# Reshaping a nanobody against an AraC/XylS-type helix-turn-helix protein

The nanobody covered a mostly helical surface on its target, an HTH araC/xylS-type domain-containing protein from Gammaproteobacteria. Aromatic and aliphatic side chains lay there among polar residues and several arginines. Every structure and binding outcome described here was computed, and none came from an experiment.

Target sequence: MAMAGVRFNDLVTDYRCRLAKELLLKTDERIEVIVERTGFSEPSTFYRAFKRWVGETPVEFRRRGQQGRG

Starting nanobody: QVQLVESGGGLVQAGGSLRLSCTASGYSSRFIPFAWYRQAPGKERELVAAILLFGYTAYADSVKGRFTISRDNTKNTVSLQMDSLKPEDTAVYYCNALSNPDFGDEFKDFWGQGTQVTVSS

The two are predicted to dock like this:
């Protein structure tokens, strides 16, 4: 990925968000495991960050995305 | 308090190699993303290389294939191996670390003092 004009903070946040979404949709990993794999120390912090990033809770996101794909 | 100490800069001939090191103290989280930036005279500081969670790495196009970022978590050290150096790589190189905030997507930046790399032709 070209990094011209990209802030490091944004790169890190984008990576964490993409990883979380991928794990929620493509695996059956428990949320607690996803919290650890995305670099959060506590589930509550992960839930708040994810809702800010994506607009819904991780549970809602998984349910909607997995239901819609059958 | 997180403190970052860079080392390994110096003067080298074009085509040569240098290895920069950045040691973090006062911080023990396994979640610290690190980056190397550089700033040449009269230019803006630019992101050169980054190492993220689980060892994911990214590089500026100008250094791909020549620079390698790596981490040693046992020593809290991040390194930048710089091979095939060019005069255009001459700059002050800065180590940057982001503290992992418990509040989600906000990070606090920590910067080293910088180390000079000079590549003569």
């Amino acid at each position: 990925m070209a990094m011209a004009g990209v802030r490091f903070n944004d790169l890190v946040t984008d990576y964490r968000c993409r990883l979380a979404k991928e794990l929620l949709l493509k695996t059956d990993e428990r949320i607690e495991v996803i919290v650890e794999r995305t670099g959060f120390s506590e589930p509550s912090t992960f839930y708040r960050a994810f809702k800010r990033w994506v607009g819904e809770t991780p549970v809602e996101f998984r349910r909607r995305g997995q239901q819609g794909r059958g | 308090q997180v403190q970052l100490v860079e080392s390994g800069g110096g003067l080298v001939q074009a085509g040569g190699s240098l290895r920069l090191s950045c040691t973090a103290s006062g911080y023990s989280s396994r979640f610290i993303p690190f980056a190397w930036y550089r700033q040449a005279p009269g230019k803006e500081r630019e992101l050169v290389a980054a190492i993220l969670l689980f060892g994911y790495t990214a590089y500026a196009d100008s250094v791909k294939g020549r620079f390698t970022i790596s981490r040693d978590n046992t020593k809290n050290t991040v390194s930048l191996q710089m091979d095939s150096l060019k005069p255009e790589d001459t700059a002050v190189y800065y180590c940057n670390a982001l503290s992992n905030p418990d509040f989600g997507d906000e990070f606090k930046d920590f910067w080293g003092q910088g180390t000079q790399v000079t590549v003569s032709s």

Residues are numbered sequentially along each chain, without an antibody numbering scheme. At the start, binder P33, A35, Y37, A50, L52 and L98 surrounded target F8. CDR2 covered target Y15 and L19, while CDR3 reached target R52.

## I32L + N100P + E106R

My prediction was that I32L + N100P + E106R strengthened binding over the starting design. In CDR3, E106 had made no steady contact, whereas R106 lay against target N9 and formed a salt bridge with target D10. Neither L32 nor P100 engaged the target steadily. Charge pairing may have helped, although no change was tested alone. All three were kept.

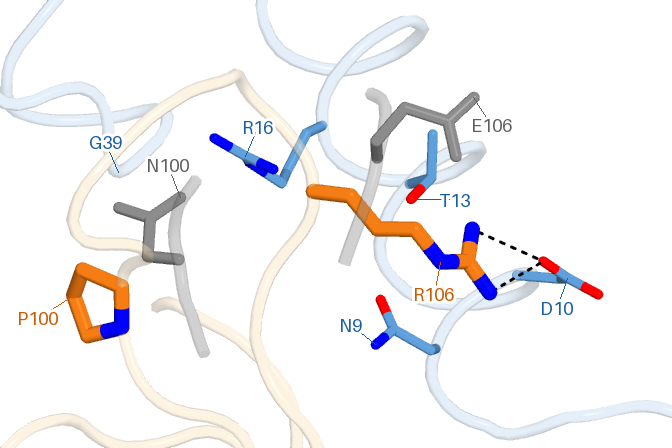
E106R and N100P, with old side chains gray, new ones orange, and target N9, D10 and R16 blue. Here and below, any dashes link polar atoms that lie close in one sampled model; the description keeps to bonds found in a majority of the models.

## F34M + A58L + F107Q

F34M + A58L + F107Q appeared beneficial to predicted binding and became the best design so far. Binder F107 had rested against target R16 and G39; Q107 hydrogen-bonded to target T13, R16 and the N9 backbone. An amide plausibly suited this polar patch better than a ring. Credit remained shared, however: position 58 left target M3, M34 still only grazed target F8, and the pose shifted.

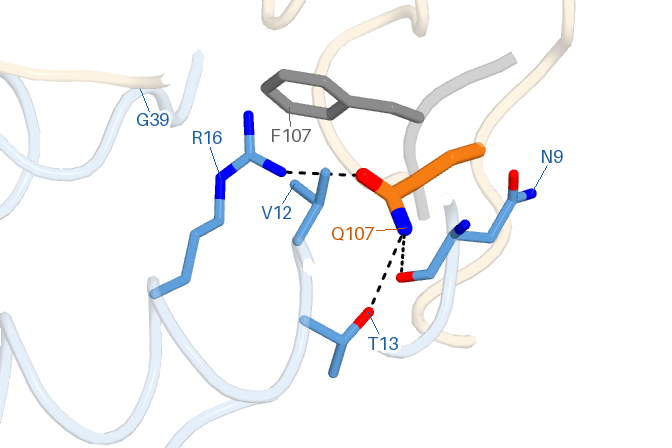
F107Q beside target N9, T13 and R16.

## F103E

The F103E change did not appreciably alter predicted affinity and was dropped. The CDR3 phenylalanine had leaned on target R48, while glutamate only brushed target T45, R48 and R52. Placing an acid near arginines did not guarantee a salt bridge.

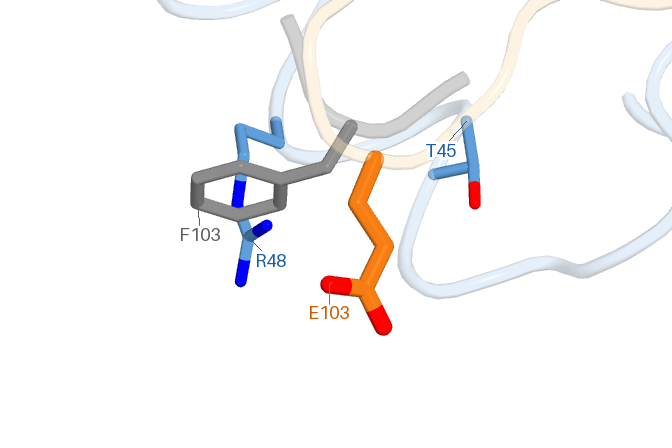
F103E near target T45 and R48.

## N96K + L98I

N96K + L98I was predicted to give a poorer binder than the best design so far and was set aside. In CDR3, K96 gained a hydrogen bond to target N9, while I98 kept target F8 and V12 but lost N9. A charge near the hydrophobic patch may have been costly, but the contacts did not settle the cause.

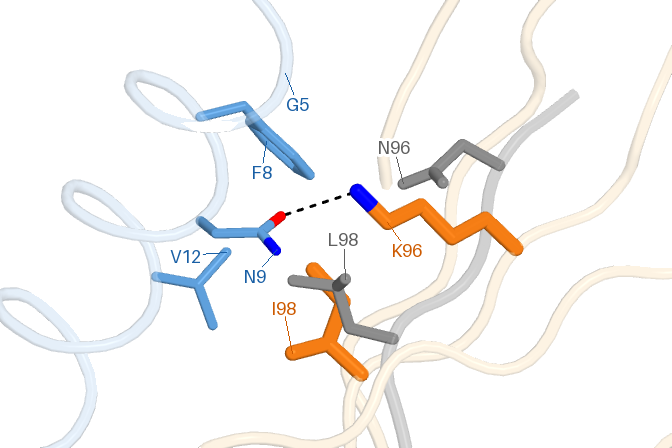
L98I and N96K around target F8, N9 and V12.

## A35G + D105Y

The model suggested that A35G + D105Y left affinity lower than before, so neither change was kept. Glycine removed the CDR1 methyl group that had touched target F8. In CDR3, Y105 lay against target R48, A49 and R52 but gave up aspartate's salt bridge to R52 and hydrogen bond to W53. Either change could have been responsible.

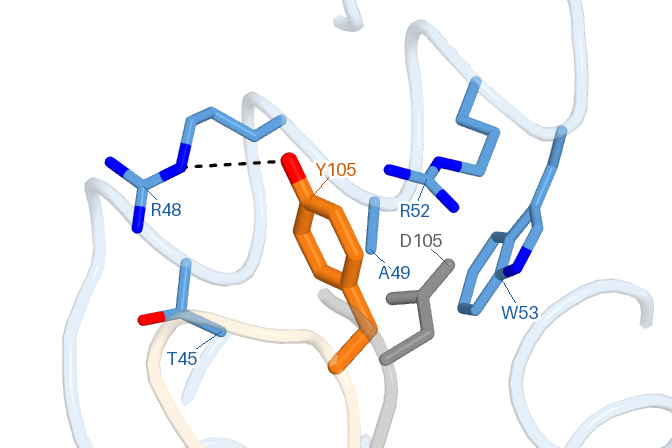
D105Y among target R48, A49, R52 and W53.

## R30A + P100H + F103W

Mutant R30A + P100H + F103W brought a large predicted affinity loss and was discarded. Beforehand, binder R30 had no steady partner, P100 skimmed target R16, G39 and S41, and F103 touched target R48. The mutant could not be placed reliably on the target, leaving no new contacts to interpret.

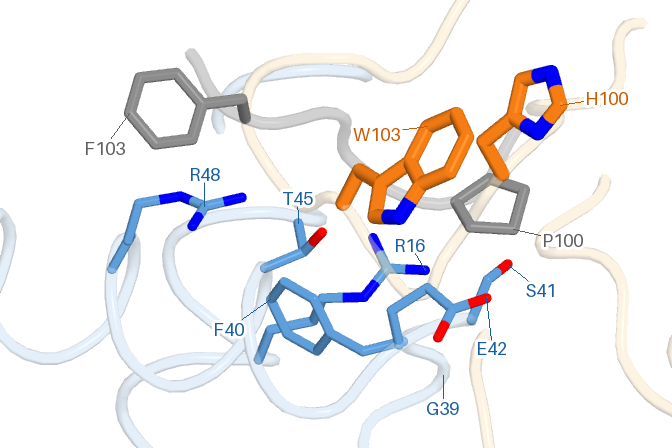
F103W and P100H, laid onto the earlier design's pose, near target R16, S41 and R48.

## P101I + F103Y

My prediction was that P101I + F103Y greatly weakened binding, and the pair was dropped. In CDR3, I101 added backbone hydrogen bonds to target G39 and S41, but Y103 slipped off target R48. Binder Q107 also lost its bonds to target T13 and the N9 backbone. The new local contacts may have come at the expense of the rest of the loop.

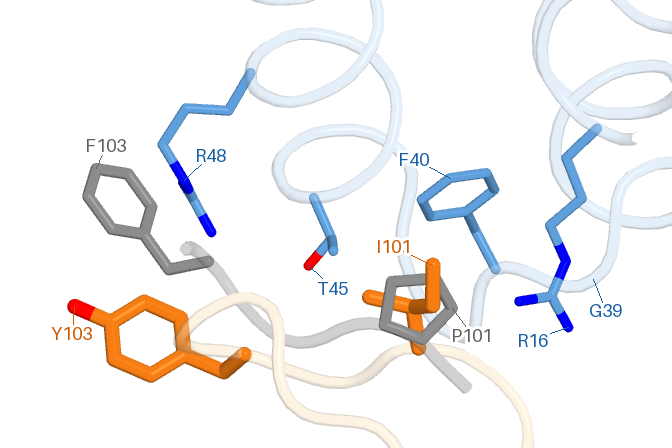
P101I and F103Y beside target R16, F40, T45 and R48.

## F54E

F54E appeared highly beneficial to modelled binding and was carried forward. In CDR2, phenylalanine had rested against target L19 and R37. Glutamate preserved the L19 contact and formed a salt bridge with R37, while binder L53 gained contact with target R16. Glutamate probably suited this spot because its methylene groups could meet the leucine while its carboxylate paired with the arginine.

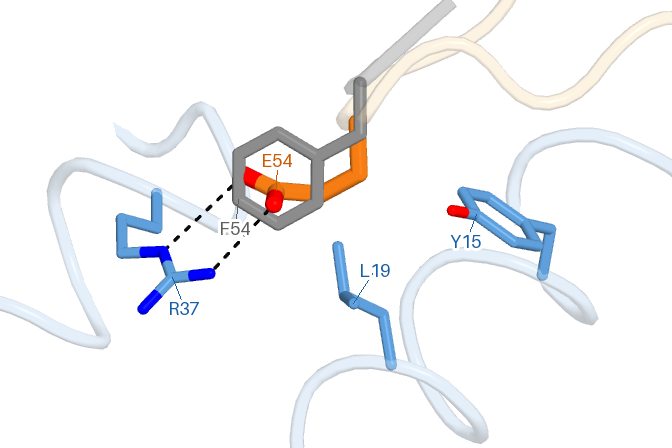
F54E with target Y15, L19 and R37.

## P33G + L98I

The P33G + L98I changes increased predicted affinity, and both were kept. In CDR1, P33 had touched target V12, whereas G33 only grazed target F8. The pose shifted, and binder L32 settled against target V12, R16 and G39 as P101 withdrew. I98 retained leucine's target partners, F8, N9 and V12. Glycine may have freed CDR1 to bring its neighbour in. L98I had now appeared in both a loss and a gain, so its own effect was unresolved.

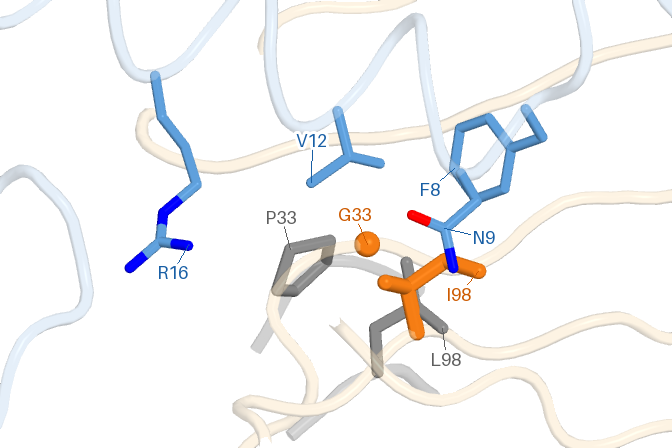
L98I and P33G near target F8, N9, V12 and R16.

## P101I + G104S

P101I + G104S was predicted to be on par with the best design so far and was not adopted. Neither residue at binder position 101 made steady contact, and S104 merely brushed target T45 and R48. Isoleucine may have been tolerated this time because position 101 had left the interface, though its companion change also differed.

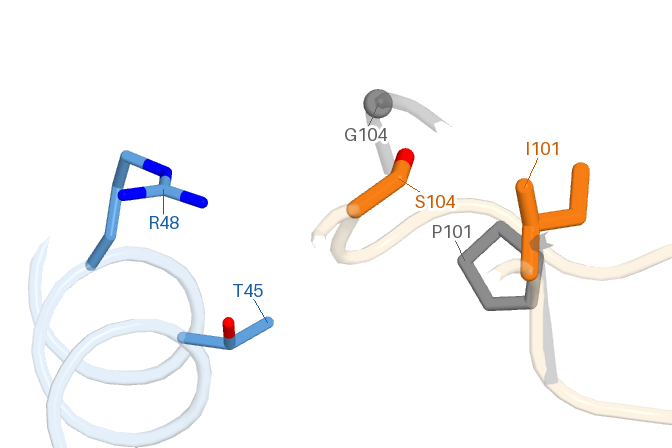
G104S and P101I near target T45 and R48, with the old binder laid onto the new pose.

## S99I

The model suggested that S99I left affinity about where it was, and serine stayed. Neither side chain at this CDR3 position engaged the target steadily. Elsewhere, binder R30 gained a salt bridge with target E36 while binder L32 lost target V12, possibly an even trade.

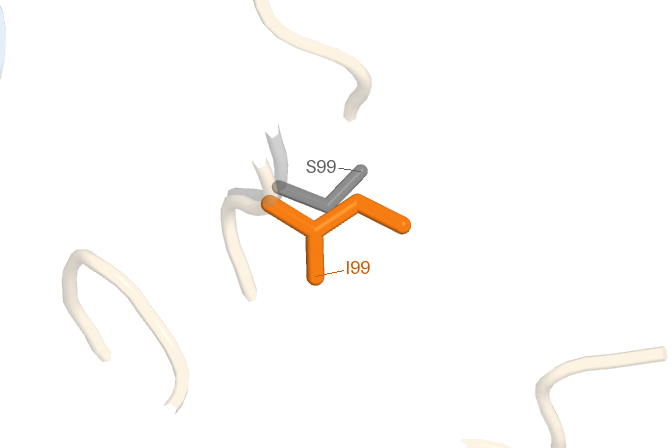
S99I, with no target residue close enough to draw.

## D109Y

Mutant D109Y showed a large predicted affinity loss and was rejected. In CDR3, aspartate had formed a salt bridge with target R7 and a hydrogen bond with target N9. Tyrosine touched target G5 and N9 but made neither bond, and binder Y37 lost its bond to the target F8 backbone. A bulky neutral ring was apparently a poor substitute for a compact acid.

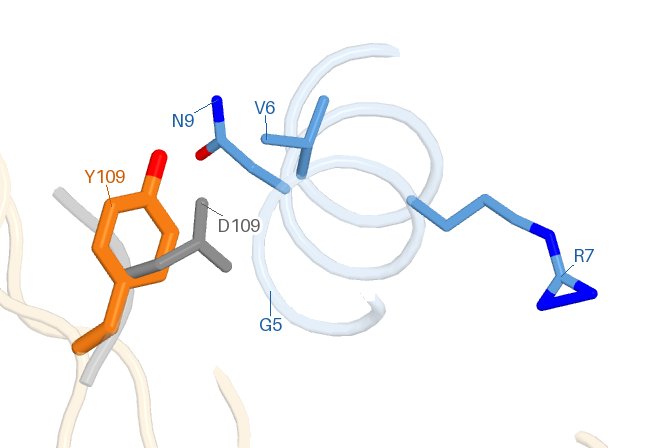
D109Y beside target G5, R7 and N9.

## L32Q + L53V

My prediction was that L32Q + L53V sharply weakened binding, so both leucines stayed. Binder Q32 hydrogen-bonded to target R16 but lost target V12 and G39. The shorter V53 kept its backbone bond to target Y15 but no longer reached target R16 or T38. The pose shifted, and binder A35 and Y37 lost target F8. One or both leucines probably helped seat the nanobody.

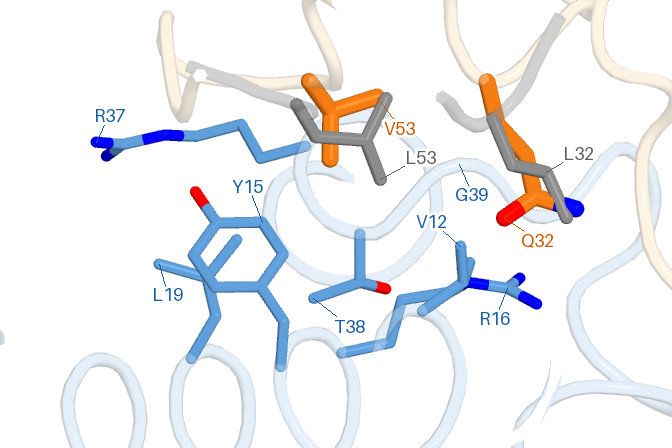
L53V and L32Q among target V12, Y15, R16 and T38.

## E54G + K108E

E54G + K108E appeared severely detrimental to predicted binding and was discarded. Binder G54 lost both the contact with target L19 and the salt bridge to target R37, while position 108 only grazed target N9 before and after. Given the F54E result, the missing glutamate was the likelier cause.

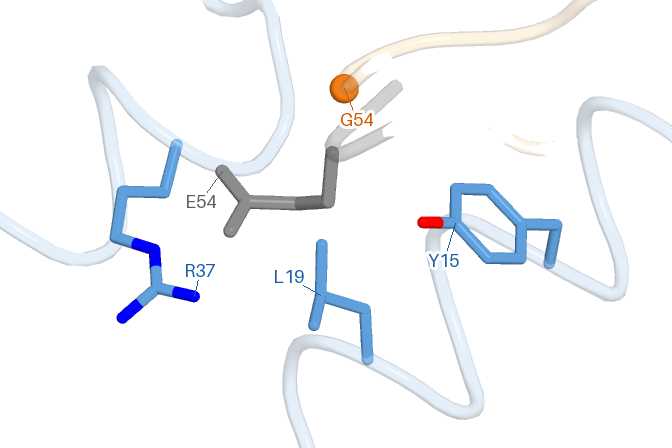
E54G near target Y15, L19 and R37.

## F31I + G104S + D109S

The F31I + G104S + D109S changes decreased computed affinity and were dropped. Binder positions 31 and 104 made little or no contact in either form. S109 lost aspartate's salt bridge to target R7 and hydrogen bond to target N9. As with tyrosine, removing the acid was a plausible cause, though here it was not isolated.

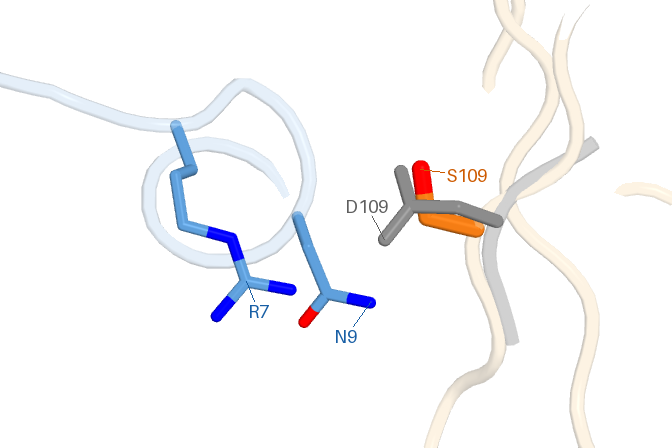
D109S beside target R7 and N9.

## G33S + P100S + D105Y

G33S + P100S + D105Y was expected to bind more poorly than the best design so far and was not kept. Binder S33 pressed against target F8 and S100 bonded to the target G39 backbone, both previously light contacts. However, Y105 lost the salt bridge to target R52, and the shifted pose took binder A35 and Y37 off F8. These losses may have outweighed the gains.

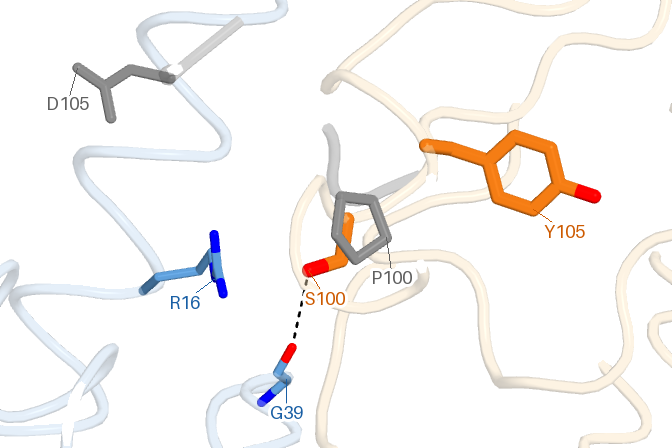
D105Y and P100S with target R16 and G39, the old binder laid onto the new pose.

## F103G

The model suggested that F103G left affinity essentially unchanged, and phenylalanine was retained. Neither residue made steady target contact, so this CDR3 ring seemed dispensable in the current pose.

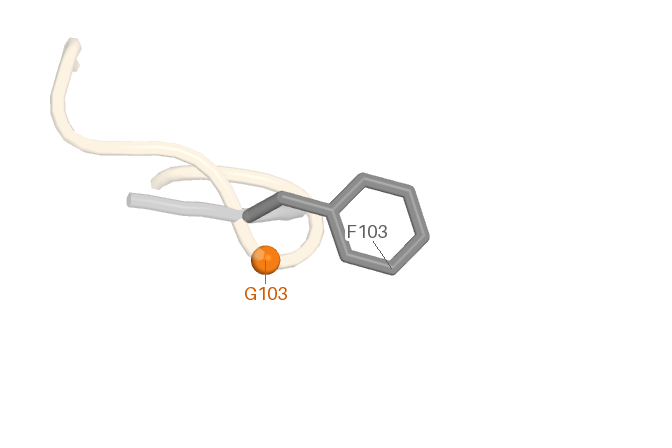
F103G, with no target residue near enough to show.

## E54G + I98L + D109E

Mutant E54G + I98L + D109E gave a large predicted affinity loss and was rejected. Binder L98 kept isoleucine's partners, and E109 preserved the bonds to target R7 and N9. G54 again lost target L19 and R37, making it the leading suspect.

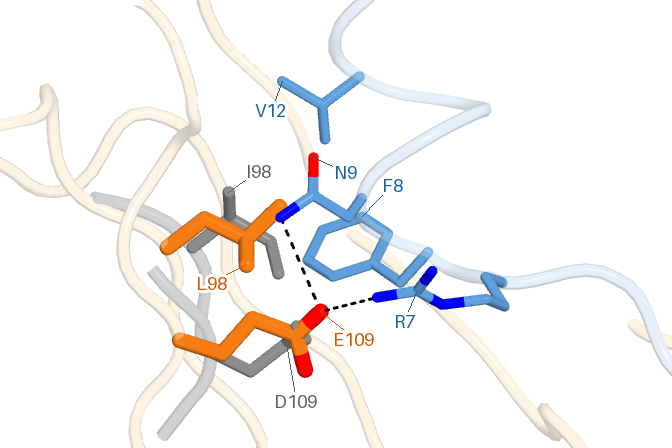
I98L and D109E around target R7, F8, N9 and V12.

## The final design and what the target favored

The best design overall carried I32L + P33G + F34M + F54E + A58L + L98I + N100P + E106R + F107Q and was predicted to bind far better than the start.

Final nanobody: QVQLVESGGGLVQAGGSLRLSCTASGYSSRFLGMAWYRQAPGKERELVAAILLEGYTLYADSVKGRFTISRDNTKNTVSLQMDSLKPEDTAVYYCNAISPPDFGDRQKDFWGQGTQVTVSS

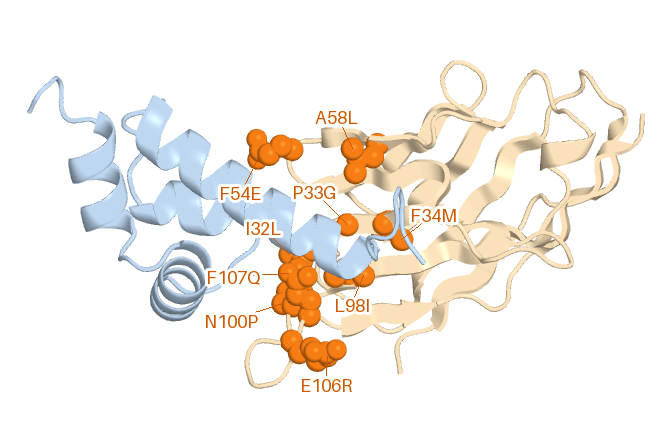
The final complex, with the target pale blue, the binder pale orange and side chains that differ from the start as orange spheres.

The predictions favored a hydrophobic centre, with binder A35, Y37, A50, L52 and I98 around target F8, and binder L52 and Y56 on target Y15. Binder leucines at 32 and 53 covered target R16 and its surroundings, perhaps helped by glycine at 33. An amide at binder position 107 matched target N9, T13 and R16.

Around that centre, they favored acids that reached target arginines: binder E54 with R37, D109 with R7 and D105 with R52. Single changes supported the first two pairs, while the third rested on combined changes. Binder positions 99 and 103 tolerated the single changes tried. The predictions disfavored removing those acids, replacing the two leucines with shorter or polar residues, and gaining hydrogen bonds at the cost of the packing around target F8.